Biochemist: The target is a YdhG-like domain-containing protein: MKLNSVLEYLETLDSKTKNKIITLRNTILNFDSRITETISYNMPAYKINKAILYYFVYKNHIGIYPHGEAINYFKEELKNYKCSKGAIQIPIDDEIPLELIVKILDFNIKTLENKEL

The starting nanobody, numbered sequentially, is: QVQLQESGGGLVQAGGSLRLSCAASGRTFRIYPYGWFRQAPGKEREFVAAVITYDGSTYYADSVKGRFTISRDNAKNTVFLQMNSLKPEDTAVYYCAGSDTPSKRVGEKDFDYWGKGTQVTVSS

Predicted starting complex, target first:
């Protein structure tokens, strides 16, 4: 199904998962006033100039896509999560590690600012 | 950089209310805790209240809990301190503070940016 908004995406989720994603979404949007929300590749995407984070809910996990630099930088904090090709896989029944997500956002934004964002 | 400007101070009778505002300007898009501190004459500056911008968590000193409320307008980078049931002991200069480090630590040394303060005087 082709999505036009993240609100439309949220309506595709069961209620427990939807509540977790709403909390994640609000955390991202409140983190930095420059962040905008869109759909890219049929996934919720968050950008300043470039995308800084995507997420998507799969059958058995939530994928967080923060780019490879962040995954490498936080590899010790991520050691208990399956990570593949730019994605962190959070088991569908686990709590989303919001404090780690906040650190990843901070890292990505500061990296973009060093490239004169 | 970031500049913080308090307003809303003044003279008020005991039992009254005041609302302080703190306007942030400059590179404000990433201020993660905002806080209020106060300093009475001859005393050390003490923590009053803080809010964590990205999840809305709030913290209060025991001496103000239930009487003061910190809140934030995310769109305008403005923080408020609603002060109810004011006592003469609340008389102080009130300072707004902020940090661009994402942390839930709210001690005086965890804040990088400070306003010049606004006087609150509570008369009996």

All structures and binding changes here are computed predictions, unconfirmed by measurement.

Is the binder's Pro102 to Arg tolerated without loss of affinity?

Structural biologist: No, predicted affinity falls sharply. In the starting design, our template, this CDR3 proline rests against the target's Phe31, Val102 and Asp106. The mutant has no reliable pose, but a long, charged arginine probably fits that largely hydrophobic patch poorly.

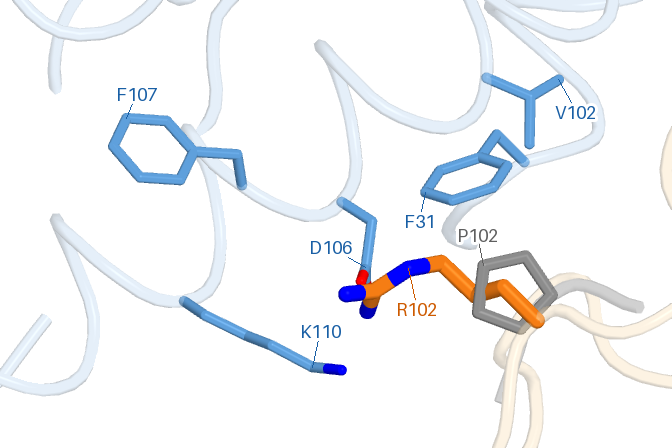
Pro102 to Arg overlaid on the template's pose, old side chain gray and new orange, with target residues including Phe31, Val102 and Asp106 in blue. In every panel, a dashed line is a polar contact in that particular model; only those that persist from model to model count as bonds in the text.

Biochemist: Gain, loss or no change from Arg30 to Ile?

Structural biologist: A large predicted loss. This CDR1 arginine forms salt bridges with the target's Asp32, Asp106 and Glu113, despite the target's positive Arg34 and Lys110 nearby. Isoleucine cannot pair with those acids, which may be why no convincing complex emerges.

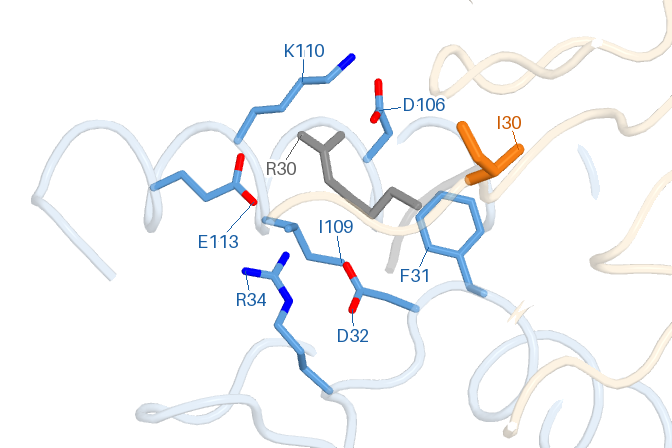
Arg30 to Ile, overlaid near target Asp32, Asp106 and Glu113.

Biochemist: Would a mutant with Phe29 to Leu, Ser99 to Asp, Asp100 to Ser and Thr101 to Ser be preferred over the template?

Structural biologist: No, the template is predicted to bind better. Phe29 in CDR1 lies against the target's loop residues Asp32 and Arg34. Of the three CDR3 residues, only Asp100 reaches the target, grazing its Lys110. The mutant's placement is uncertain, and no single substitution can be blamed.

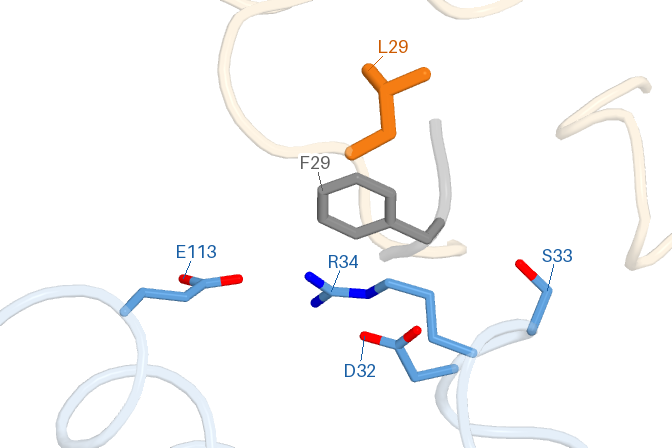
Phe29 to Leu, with target Asp32, Ser33 and Arg34.

Biochemist: Can I order Phe29 to Leu, Arg30 to Glu, Thr53 to Tyr and Tyr54 to Ile together without worrying about losing binding?

Structural biologist: No, expect a steep drop. In CDR2, Thr53 brushes the target's Asn30, while Tyr54 covers the target's Phe31 and Val102. No dependable pose remains. Reversing Arg30's charge beside three target acids looks costly, though the other substitutions could contribute.

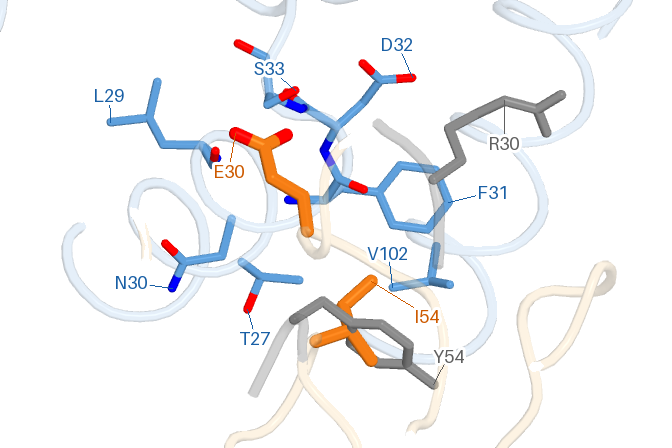
Arg30 to Glu and Tyr54 to Ile, overlaid near target Phe31, Asp32 and Val102.

Biochemist: Is Phe29 to Ala tolerated?

Structural biologist: No, computed affinity is lost, and the pose becomes uncertain. Alanine could in principle keep Phe29's backbone hydrogen bond to the target's Ser33, so the likelier cost is the ring's packing against that target loop.

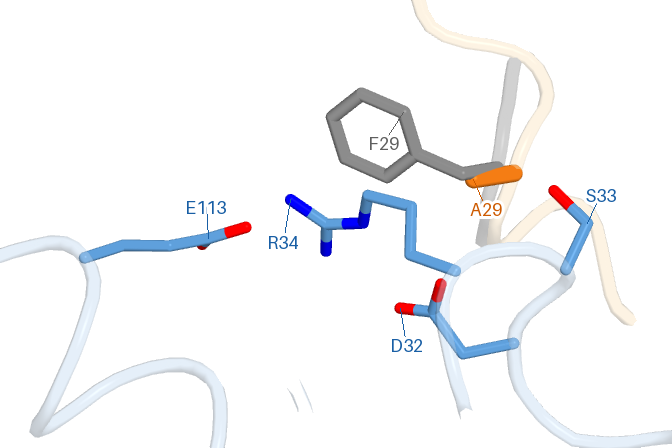
Phe29 to Ala, with target Asp32, Ser33 and Arg34.

Biochemist: Gain, loss or no change from Phe29 to Tyr, Arg30 to Met, Thr53 to Ser and Tyr54 to Trp?

Structural biologist: A predicted loss, with no settled binding mode. Binder positions 29 and 54 stay aromatic and 53 keeps a hydroxyl, but methionine cannot make Arg30's salt bridges. That is a plausible cause, though not isolated here.

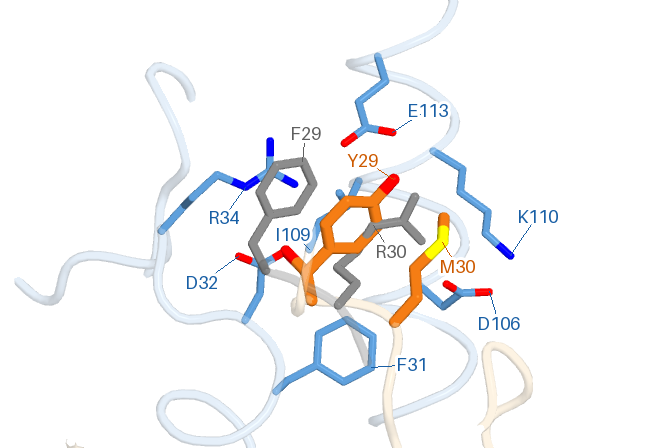
Arg30 to Met and Phe29 to Tyr, with target Asp32, Arg34 and Glu113.

Biochemist: Would Tyr54 to Asp be preferred for engaging the target?

Structural biologist: No, the template's modelled binding is far better. The mutant cannot be placed reliably. A short carboxylate is presumably a poor replacement for a ring lying on the target's hydrophobic Phe31 and Val102.

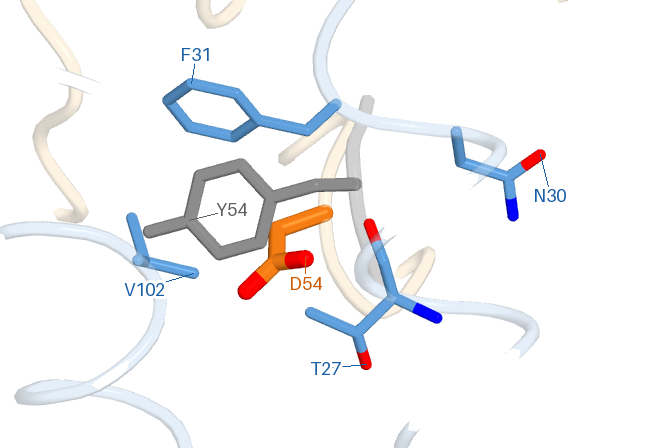
Tyr54 to Asp, overlaid near target Phe31 and Val102.

Biochemist: Can I safely order Tyr54 to Thr?

Structural biologist: No, predicted binding again drops heavily, without a clear pose. Threonine is neutral, so charge alone cannot explain both results. Both replacements probably lack the reach and surface to cover the target's Phe31 and Val102.

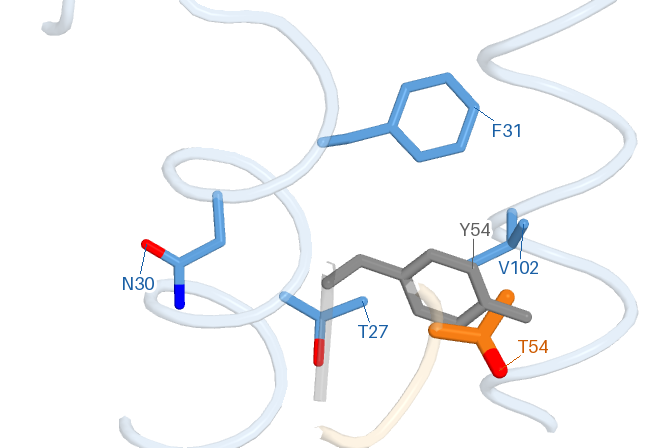
Tyr54 to Thr, overlaid near target Asn30, Phe31 and Val102.

Biochemist: Does affinity survive Lys104 to Tyr?

Structural biologist: No, it is predicted to fall. This CDR3 lysine forms a salt bridge with the target's Glu99. The mutant's contacts are unresolved, but losing that charge pair is a reasonable explanation.

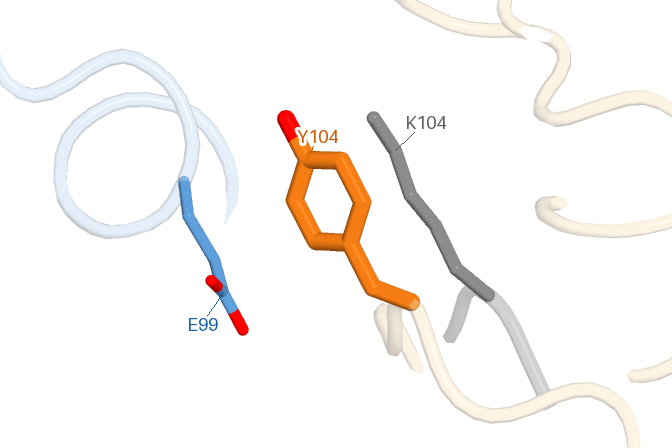
Lys104 to Tyr, with target Glu99.

Biochemist: Gain, loss or no change from Asp100 to Ser alone?

Structural biologist: A computed loss, with no trustworthy pose. The aspartate only grazes the target's Lys110, so the contacts don't explain it.

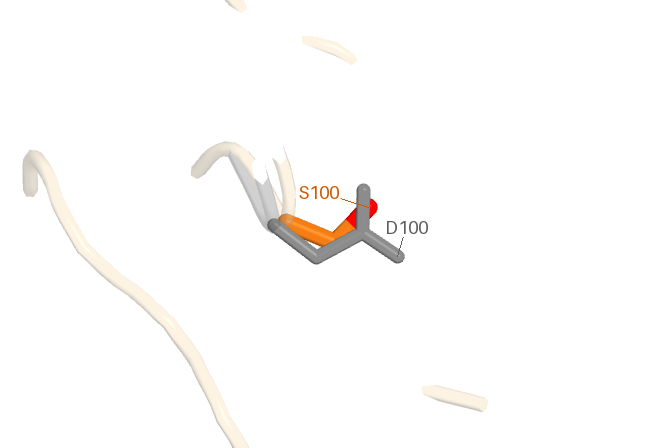
Asp100 to Ser, overlaid with no target residue close enough to draw.

Biochemist: Would you prefer Phe29 to His, Arg30 to Phe, Tyr54 to Leu and Asp100 to Glu over the template?

Structural biologist: No, that mutant is expected to bind far worse, and its position is undefined. Binder position 100 stays acidic, but Arg30's charge and Tyr54's ring both go, and position 29 becomes more polar. Several costs may add up.

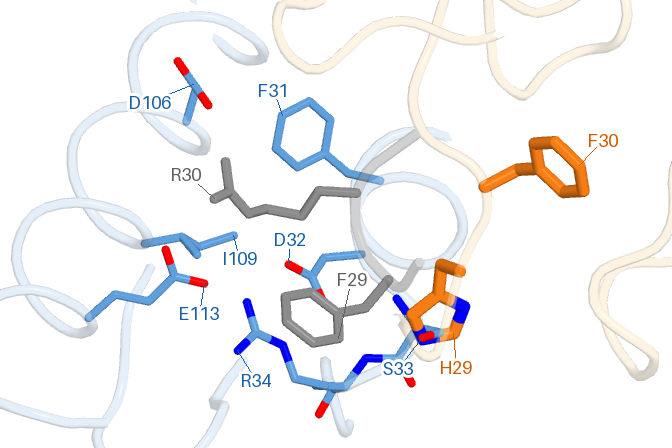
Arg30 to Phe and Phe29 to His, overlaid near target Asp32, Arg34 and Glu113.

Biochemist: Can I order Phe29 to Tyr alone without losing binding?

Structural biologist: Yes, binding is predicted to improve, and this becomes the template. Tyrosine keeps the packing against the target's Asp32 and Arg34 and the backbone hydrogen bond with its Ser33. A hydroxyl on the same ring may suit this polar loop, although no new contact accounts for the gain.

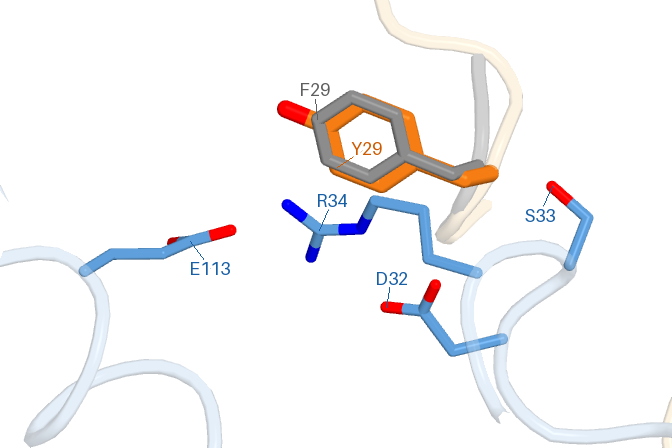
Phe29 to Tyr, with target Asp32, Ser33 and Arg34.

Biochemist: Are Tyr32 to His, Ser103 to Asp, Lys104 to Arg and Gly107 to Ala tolerated together?

Structural biologist: Yes, predicted affinity even improves, so all four join the template. Lys104 only skims the target's Glu99 in the preceding model, whereas arginine lies against it and forms a salt bridge. His32 in CDR1 keeps tyrosine's contact with target Phe31, and CDR3 positions 103 and 107 make no lasting contact before or after.

Elsewhere, the binder's Asp100 gains a backbone hydrogen bond to target Lys110, and Tyr29 loses its bond to target Ser33. The binder's Arg30 stops packing against target Asp32 but escapes the like charge of target Arg34. Arg104 may help, but the credit belongs to the set.

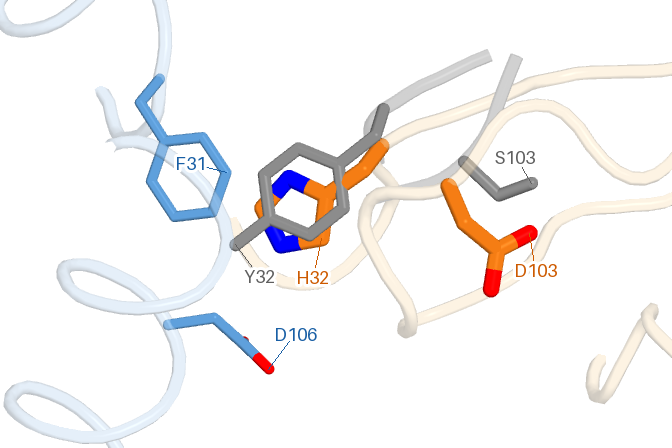
Tyr32 to His and Ser103 to Asp, with target Phe31 and Asp106.

Biochemist: Gain, loss or no change from Tyr29 to Trp, Arg30 to Lys, Tyr54 to Ile and Asp55 to Ile?

Structural biologist: A large predicted loss, with no credible pose. Replacing Asp55 in CDR2 removes a like charge near target Glu99. Any relief is apparently outweighed by altering Tyr29 on the target's loop, Arg30 at its Glu113, or Tyr54 on its Asn30, Phe31 and Val102.

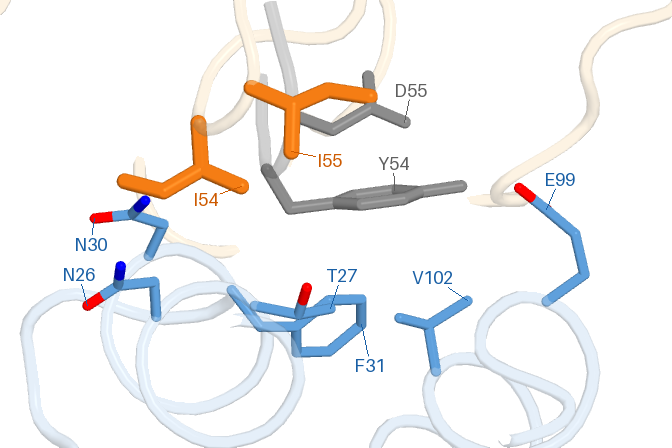
Tyr54 to Ile and Asp55 to Ile, overlaid near target Phe31, Glu99 and Val102.

Biochemist: Would Tyr29 to Ala, Pro102 to Thr, Ala107 to Leu and Asp110 to Ser beat the template?

Structural biologist: No, modelled binding is far weaker and the placement unreliable. Binder positions 107 and 110 in CDR3 have no steady partners. Suspicion therefore falls on losing Tyr29's ring and Pro102's fit against the target's Phe31, Val102, Lys103 and Asp106.

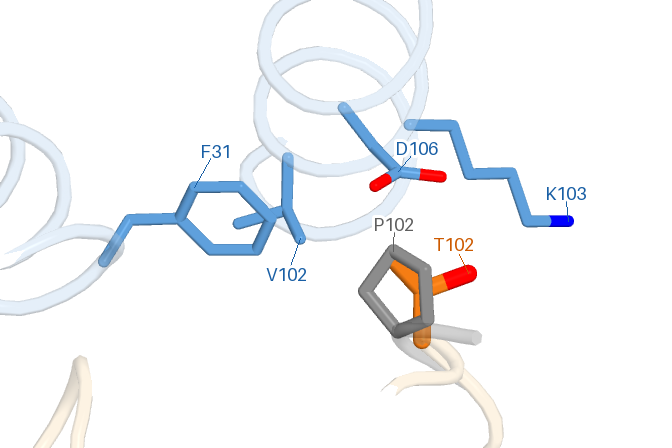
Pro102 to Thr, with target Phe31, Val102, Lys103 and Asp106.

Biochemist: Can I order Pro33 to Arg without worrying about binding?

Structural biologist: Yes, binding is expected to improve, and the template takes it on. Neither residue at this CDR1 position touches the target consistently. However, neighbouring His32 gains a hydrogen bond to the backbone of target Phe31, while the binder's Pro102 loses contact with target Val102. Removing proline's constraint may let CDR1 settle differently.

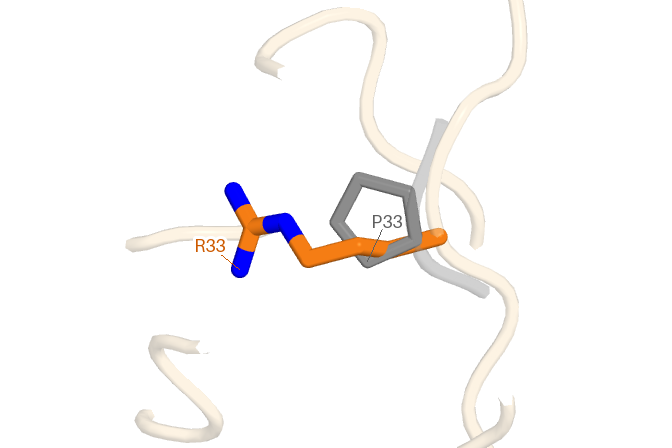
Pro33 to Arg, with no target residue close enough to draw.

Biochemist: Are Tyr29 to Leu, Asp100 to Asn, Pro102 to Val and Asp112 to Ala tolerated?

Structural biologist: No, computed affinity falls greatly. Leu29 keeps target Arg34 but loses target Asp32, and Asn100 merely brushes target Lys110, without the backbone hydrogen bond. Valine adds the target's Val102 and Lys103 to proline's contacts, while CDR3 position 112 still has no steady partner.

The binder's His32 switches its hydrogen bond from target Phe31 to target Asp106, Tyr54 leaves target Asn30, and Asp55 no longer sits near target Glu99. The added contacts apparently fail to offset the losses.

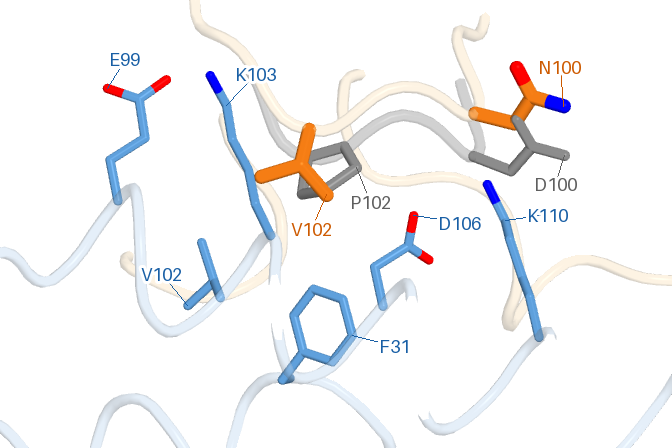
Pro102 to Val and Asp100 to Asn, with target Phe31, Asp106 and Lys110.

Biochemist: Which design comes out best?

Structural biologist: The one carrying Phe29 to Tyr, Tyr32 to His, Pro33 to Arg, Ser103 to Asp, Lys104 to Arg and Gly107 to Ala. It is predicted to bind far better than the start, with moderate confidence in its interface: QVQLQESGGGLVQAGGSLRLSCAASGRTYRIHRYGWFRQAPGKEREFVAAVITYDGSTYYADSVKGRFTISRDNAKNTVFLQMNSLKPEDTAVYYCAGSDTPDRRVAEKDFDYWGKGTQVTVSS

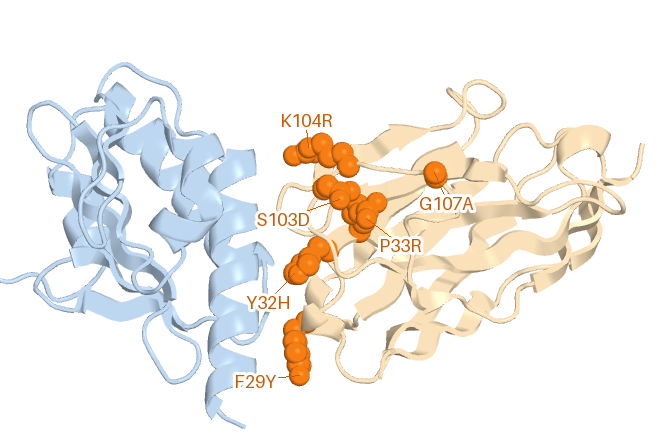
The final complex, target pale blue and binder pale orange, with side chains that differ from the start as orange spheres.

Biochemist: What does this target want from a binder?

Structural biologist: The predictions favor surrounding the target's Phe31 with rings: the binder's His32, a large aromatic Tyr54 and a compact Pro102. They also favor tyrosine at binder position 29 against the target's Asp32 and Arg34, and positive side chains at binder positions 30 and 104 for the target's Glu113 and Glu99. The binder's Asp100 and Arg33 are worth keeping, though their side chains may act indirectly. Avoid shrinking the aromatics at 29 and 54, removing the charge at 30 or 104, or putting a long, charged residue at 102.